Q: The target is the uncharacterized protein AF_1993 from Archaeoglobus fulgidus: NYYYEANYDKELVAYDEGVFNDRVHFTSELLGPGTYRIIAGGTGIVEDIEIIDRSGNVVAKHEDTTNLLYGSSNSFVVRVNYAPPNPGEEYEATIEIYRYVEK

The starting design is a 93-residue minibinder: SKVRITIKIEADSPEEAKKLFEEILKFALELARKLGITVRYRIKIEDGTIEIEIFVEAEDPEVAREFAKKIEQLAREIADQMGVKVEITIEVE

A model of the two together, with the target as the first chain:
């Protein structure tokens, strides 16, 4: 990720963590236009990272990564869906969201 | 109407890849602003390649198609000037 690291500063705009034993989701506040790094982690399963527009519609769903580099010319909300690795198993879920700002 | 533009940049140097990527994104955001449409984008950066997926939704299919055509045109022109290989796919959904 040399390109964005070398030319931009990152500002942490959301962070959360917890321990769970069922399906849960994290939903961000409304994020302004810009480029963001969304990192979902922990010991559970990250099922997807959803992008939700201002009207509440899911406009994108990313199932292929837990470290998403994404942006928009308009405001949006990020929702991350987590599941236990095995039914009822305790797991940790984490989320970090950074906004890239020009140095 | 929904259009997805995928641009895969294969450059020999990080600086060339960055330059092309920045110009494409800057142009896409400005054009989107002028046309009054929302664009969303996903960036994938892996060992020597940069892939940008640009998503646009417009009520008028002609606007979405015009947007995609202009982005492709710009990307190919700059890539040619720089001697950088690009692969561009436009999908209408």
């Amino acid at each position: 990720n040399y390109y964005y690291e070398a030319n931009y500063d990152k500002e942490l705009v959301a962070y959360d963590e917890g321990v769970f034993n069922d399906r849960v989701h994290f939903t961000s506040e409304l994020l302004g236009p810009g480029t963001y790094r969304i990192i979902a982690g922990g010991t559970g399963i990250v099922e997807d990272i959803e992008i939700i527009d201002r009207s509440g519609n899911v406009v994108a769903k990313h199932e292929d990564t837990t470290n998403l580099l994404y942006g928009s010319s308009n405001s949006f909300v990020v929702r991350v869906n987590y599941a236990p690795p095995n039914p009822g198993e305790e797991y940790e879920a984490t989320i970090e969201i950074y906004r890239y700002v020009e140095k | 109407s929904k259009v997805r533009i995928t641009i895969k940049i294969e450059a020999d140097s990080p600086e060339e890849a960055k330059k092309l990527f920045e110009e494409i994104l800057k142009f896409a955001l400005e054009l989107a602003r002028k046309l009054g449409i929302t664009v969303r984008y996903r960036i994938k950066i892996e060992d020597g390649t940069i892939e940008i997926e640009i998503f646009v939704e417009a009520e008028d299919p002609e606007v979405a198609r015009e947007f995609a055509k202009k982005i492709e045109q710009l990307a190919r022109e700059i890539a040619d000037q720089m001697g950088v290989k690009v692969e561009i796919t436009i999908e209408v959904e």

Where do they meet?

A: The binder's second strand pairs with the target's backbone at Leu69, Gly71 and Ser73, while its first helix lies against a helical patch bearing the target's Tyr3, Tyr4 and Asn7. All structures and outcomes here are computed predictions, not measurements. Each mutant is built on and compared with the reference, the best design so far.

Q: What about methionine in place of Glu22, which grazes target Tyr8, and leucine in place of Thr38, which hydrogen-bonds to target Asn74?

A: This mutant ranks worse and is dropped. Met22 packs against target Tyr4 and Tyr8, and Leu38 touches Asn74 without the hydrogen bond. Binder Phe21 and Ile45 lose their target contacts, so the new packing may come at the expense of the old.

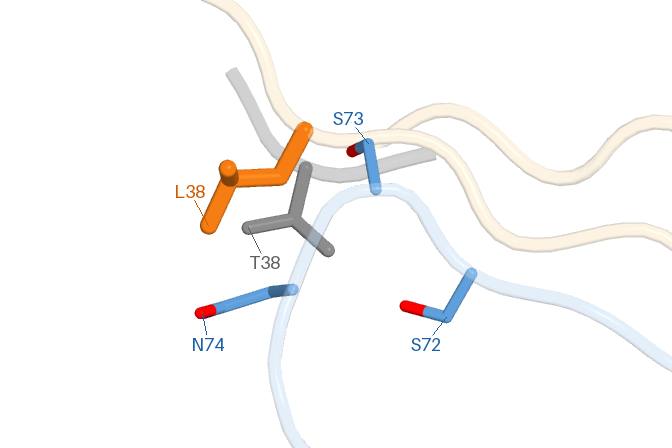
Leucine in place of Thr38 near target Ser72, Ser73 and Asn74, with the old side chain gray, the new one orange and target residues blue. Dashes in these pictures mark polar contacts in a single prediction; the discussion ignores those that don't recur across predictions.

Q: And leucine in place of Phe21, which rests on target Tyr4, with tyrosine in place of Ile37, a loop residue brushing target Ser73?

A: The pair is predicted to be neutral, so the reference stays. Leu21 has no steady target contact and Tyr37 still only brushes Ser73, suggesting that the ring at position 21 is dispensable.

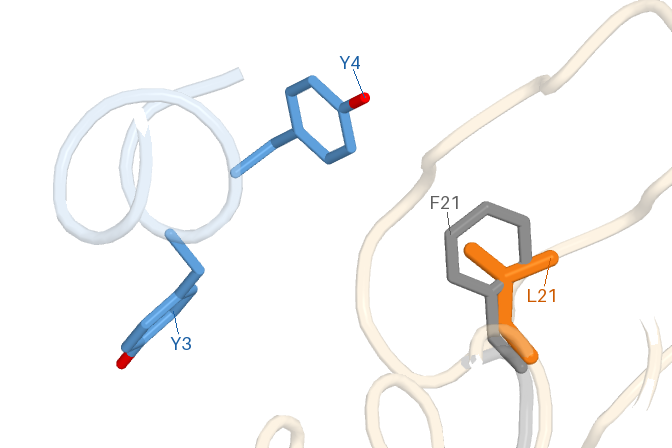
Leucine in place of Phe21, beside target Tyr3 and Tyr4.

Q: Suppose leucine in place of Phe21 comes instead with arginine in place of Glu53, a third-strand residue with no steady target contact.

A: The predicted effect is slightly positive, making this the reference. Leu21 grazes target Tyr4, and Arg53 stays off the target. Binder Lys18 and Glu22 gain packing against target Tyr8, and the backbone of binder Val39 gains a hydrogen bond to target Ser72. The benefit may be indirect.

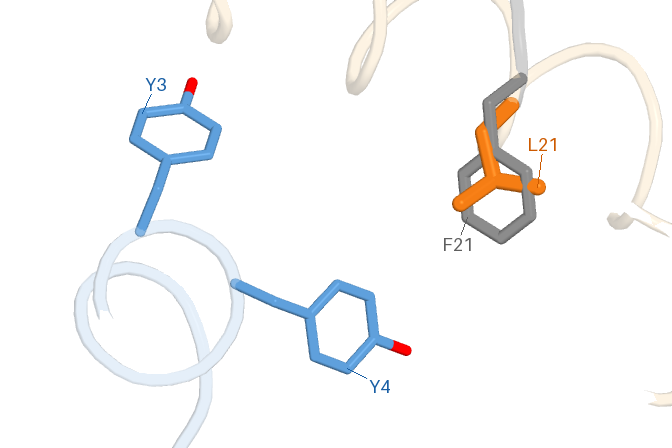
Leucine in place of Phe21 in this mutant, with target Tyr3 and Tyr4.

Q: What about arginine in place of Thr38, the hydrogen-bond partner of target Asn74, and glutamate back in place of the noncontacting Arg53?

A: Together they are expected to hurt, and neither is kept. Arg38 lies against Asn74 without hydrogen-bonding, and binder Val39 loses its bond to target Ser72. A long, charged side chain may suit position 38 poorly, though its effect is not isolated.

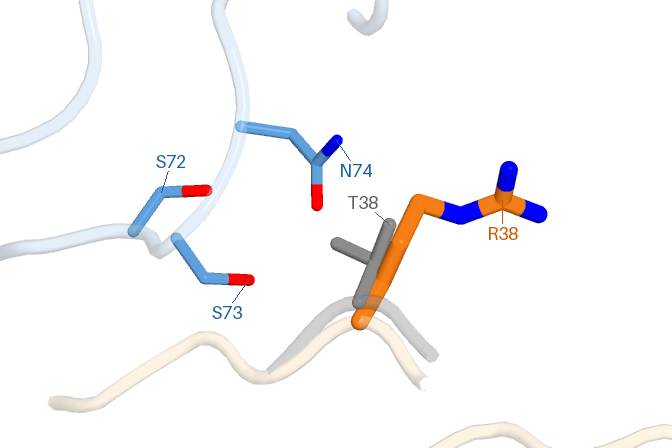
Arginine in place of Thr38, near target Ser72, Ser73 and Asn74.

Q: How about leucine in place of Glu15 and glutamate in place of Arg53? Neither old residue steadily touches the target.

A: They are predicted to be harmless but no improvement, leaving the reference unchanged. Leu15, on the first helix, reaches target Tyr3, while binder Lys18 and Glu22 let go of target Tyr8. Gains and losses may cancel.

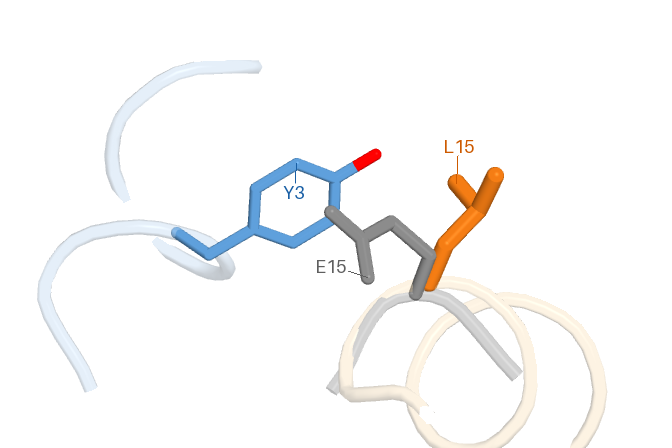
Leucine in place of Glu15, beside target Tyr3.

Q: Binder Val39 bonds through its backbone to target Ser72 and Ser73. What does isoleucine in its place do, again with glutamate in place of Arg53?

A: The mutant ranks about the same and is not adopted. Ile39 keeps those bonds, as one might expect of another branched, strand-favoring residue. Hydrogen bonds appear elsewhere, including from binder Arg40 to target Tyr70, while that from binder Thr38 to target Asn74 disappears.

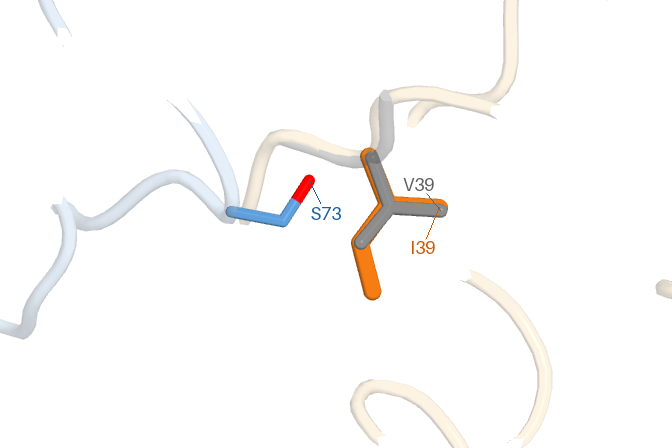
Isoleucine in place of Val39, beside target Ser73.

Q: What about asparagine in place of Asp47, lysine in place of Thr49 and glutamate in place of Arg53, all positions without steady target contact?

A: That combination is computed to be strongly unfavorable and is discarded. The new residues also stay off the target, and binder Val39 loses its bond to target Ser72. The contacts do not explain so large a drop.

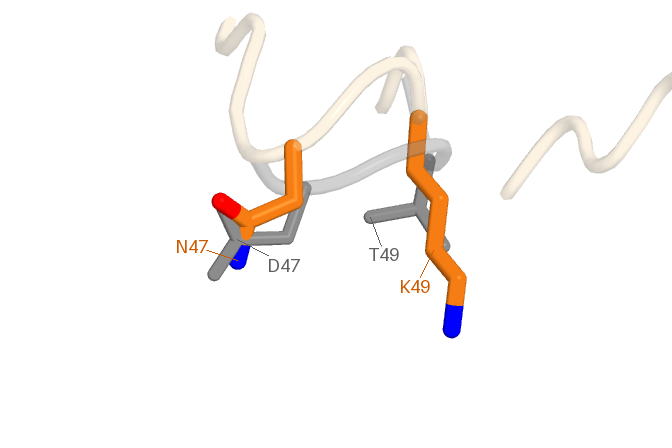
Asparagine in place of Asp47 and lysine in place of Thr49, with no target residue close enough to draw.

Q: Binder Leu29 leans on target Ser73 from the first helix. What happens with tyrosine in its place, plus glutamate in place of Arg53?

A: This ranks slightly better, and both replacements enter the reference. Tyr29 still packs against Ser73 and adds hydrogen bonds to the target's backbone at Gly34 and Ser72. Its hydroxyl may contribute by reaching polar groups that leucine cannot bond with, although binder Val39 loses its own bond to Ser72.

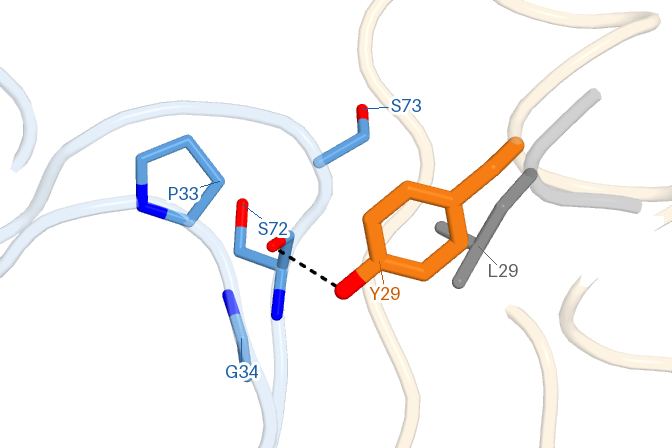
Tyrosine in place of Leu29, among target Pro33, Gly34, Ser72 and Ser73.

Q: Consider leucine in place of Lys18, arginine in place of both Lys19 and Lys26, and leucine back in place of Tyr29. Lys18 lies against target Tyr4, Asn7 and Tyr8, the other lysines have no steady contact, and Tyr29 makes the bonds just described.

A: The set is predicted to be slightly helpful and becomes the reference. Leu18 packs against target Tyr3, Tyr4 and Asn7, while neither arginine engages the target. Leu29 keeps its contact with target Ser73 and gives up the hydrogen bonds, which therefore seem optional. A nonpolar residue at 18 plausibly suits the tyrosine rings, but no replacement can be credited alone.

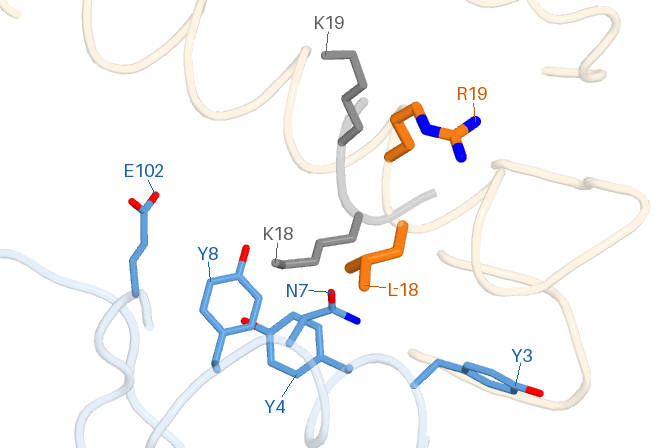
Leucine in place of Lys18 and arginine in place of Lys19, with target Tyr3, Tyr4, Asn7, Tyr8 and Glu102.

Q: What about phenylalanine in place of both Leu18 and Ile50, methionine in place of Thr38 and isoleucine in place of Val39? Leu18 covers that tyrosine patch, Ile50 has no steady contact, and Thr38 and Val39 bond to target Asn74 and Ser73, respectively.

A: The predicted effect is slightly positive, so all four carry forward. Phe18 keeps the leucine's partners, and Phe50 joins it on target Tyr3. Met38 rests against Asn74, and the backbone of Ile39 bonds to target Ser72 as well as Ser73. Aromatic packing around Tyr3 is one possible reason for the gain.

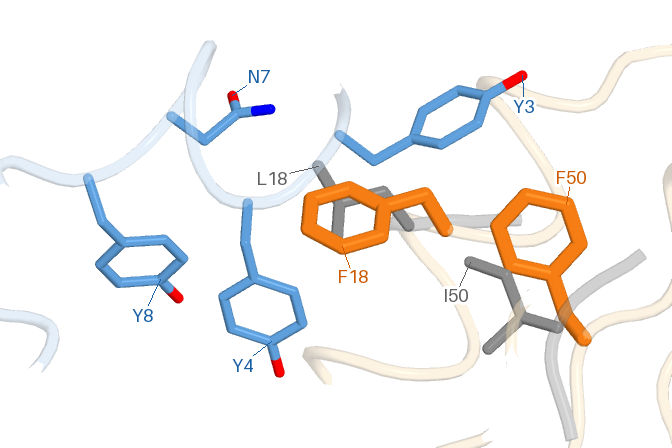
Phenylalanine in place of Leu18 and Ile50, near target Tyr3, Tyr4, Asn7 and Tyr8.

Q: Take tryptophan in place of both Pro14 and Glu22, methionine in place of Leu29 and tyrosine in place of Ile43. The first three touch target Tyr3, Tyr8 and Ser73, respectively, while Ile43 packs against target Tyr4 and Leu69 and pairs with the latter's backbone.

A: It ranks far worse, and the reference stands. The binder cannot be placed reliably on the target, so its new contacts are unknown. Larger side chains may crowd the interface, perhaps at position 43, which sits between the target's helix and strand.

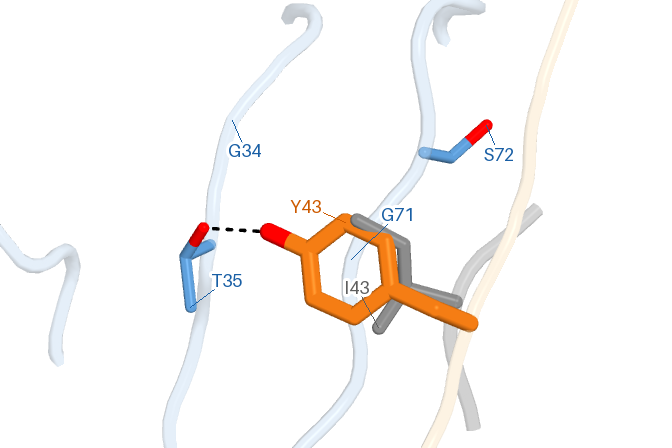
Tyrosine in place of Ile43, with the old binder laid onto the new pose, near target Gly34, Thr35, Gly71 and Ser72.

Q: And phenylalanine in place of Met38, which touches target Asn74, with tyrosine in place of the noncontacting Glu46?

A: These are computed to be neutral and are not retained. Phe38 spreads over target Ser73 and Asn74, while Tyr46 finds no steady partner. Those small polar residues may have little extra to offer a ring.

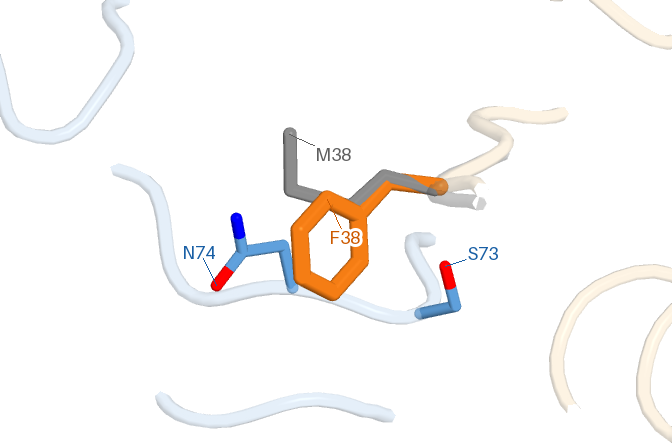
Phenylalanine in place of Met38, beside target Ser73 and Asn74.

Q: What about isoleucine in place of Met38, with valine in place of Thr6, threonine in place of Glu10 and arginine in place of Thr49? Only Met38 has a steady partner, target Asn74.

A: They are expected to help slightly, giving a new reference. Ile38 still packs against Asn74, and the others remain off the target, so the contacts offer no explanation. Valine, threonine and isoleucine favor strands and might steady the binder's sheet.

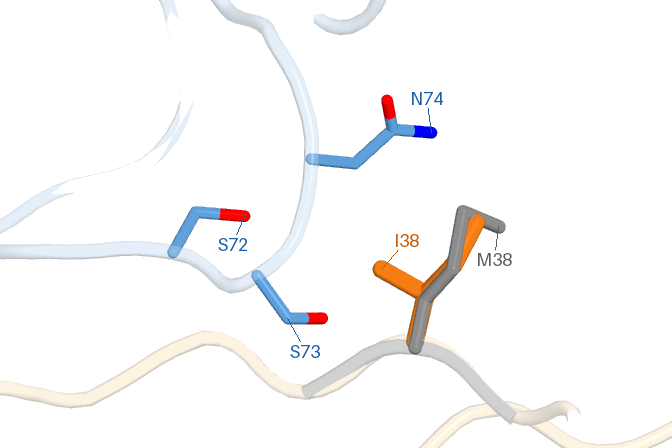
Isoleucine in place of Met38, near target Ser72, Ser73 and Asn74.

Q: How do glutamine in place of Arg40 and tyrosine in place of Ile45 fare? Arg40 lies across target Val59 and Tyr70, hydrogen-bonding to the latter. Ile45 touches target Asn1, Tyr3 and Tyr4, with a backbone bond to Asn1.

A: The predicted effect is negative, so both are dropped. Gln40 retains only the packing with Tyr70, and Tyr45 loses the Tyr4 contact and the bond to Asn1. Glutamine may lack the necessary reach, or tyrosine may fit less snugly than isoleucine.

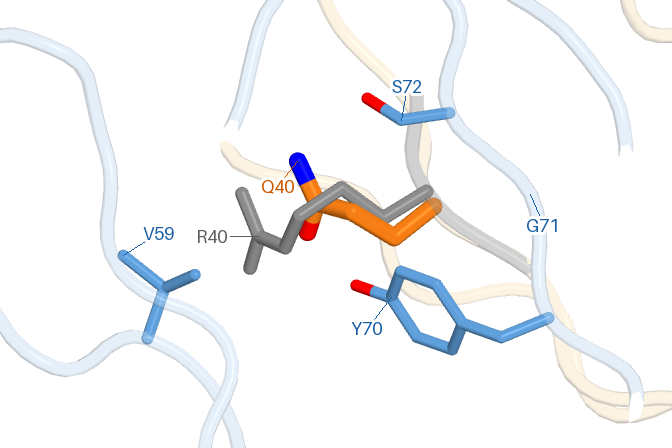
Glutamine in place of Arg40, with target Val59, Tyr70, Gly71 and Ser72.

Q: What about threonine in place of Leu25, tryptophan in place of Arg40 and asparagine in place of Ile43? Leu25 grazes target Tyr4 and Thr35, Arg40 spans target Val59 and Tyr70, and Ile43 bridges target Tyr4 and Leu69.

A: This mutant is predicted to be very harmful and is set aside. No dependable arrangement of the complex emerges. Polar residues at 25 and 43 could weaken nonpolar packing, and tryptophan may not fit at 40, but these effects cannot be separated.

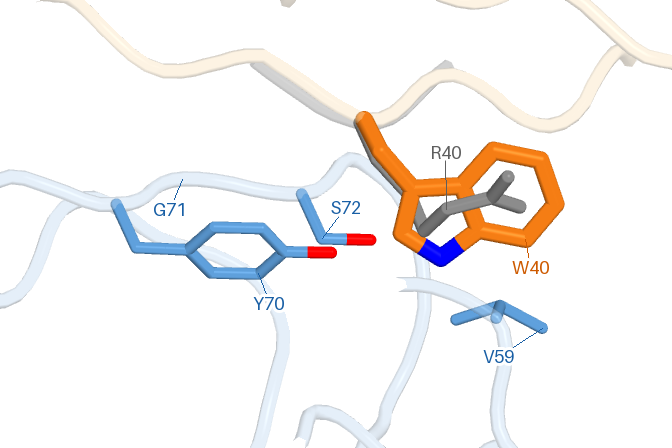
Tryptophan in place of Arg40, with target Val59, Tyr70, Gly71 and Ser72.

Q: Which design is best overall?

A: The current reference, which ranks far better than the start and has a confidently predicted interface: SKVRIVIKITADSPEEAFRLLEEILRFALELARKLGIIIRYRIKIEDGRFEIEIFVEAEDPEVAREFAKKIEQLAREIADQMGVKVEITIEVE

It differs from the start by carrying Val6, Thr10, Phe18, Arg19, Leu21, Arg26, Ile38, Ile39, Arg49 and Phe50.

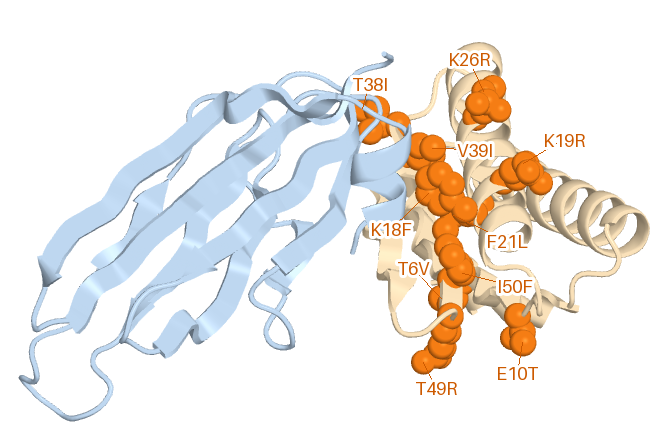
The final complex, with the target pale blue, the binder pale orange and side chains that differ from the start as orange spheres.

Q: What does this target want from a binder?

A: The predictions favor a strand whose Ile39, Tyr41 and Ile43 pair with the backbone of target Ser73, Gly71 and Leu69. Along it, binder Arg40 reaches target Val59 and Tyr70, binder Tyr41 hydrogen-bonds to target Gly34 and Thr35, and binder Arg42 and Lys44 form salt bridges with target Asp64, although those last three binder positions are never varied.

They also favor nonpolar side chains at binder positions 18, 43, 45 and 50 around target Tyr3 and Tyr4, with binder Glu22 bonding to target Tyr8. Position 38 accepts isoleucine, methionine or phenylalanine, though mutants with leucine or arginine there rank worse. Replacements of binder Glu22, Arg40, Ile43, Ile45 and Asp47 appear only in unfavorable mutants. They always come with other changes, so the blame is uncertain, but they are the first to avoid.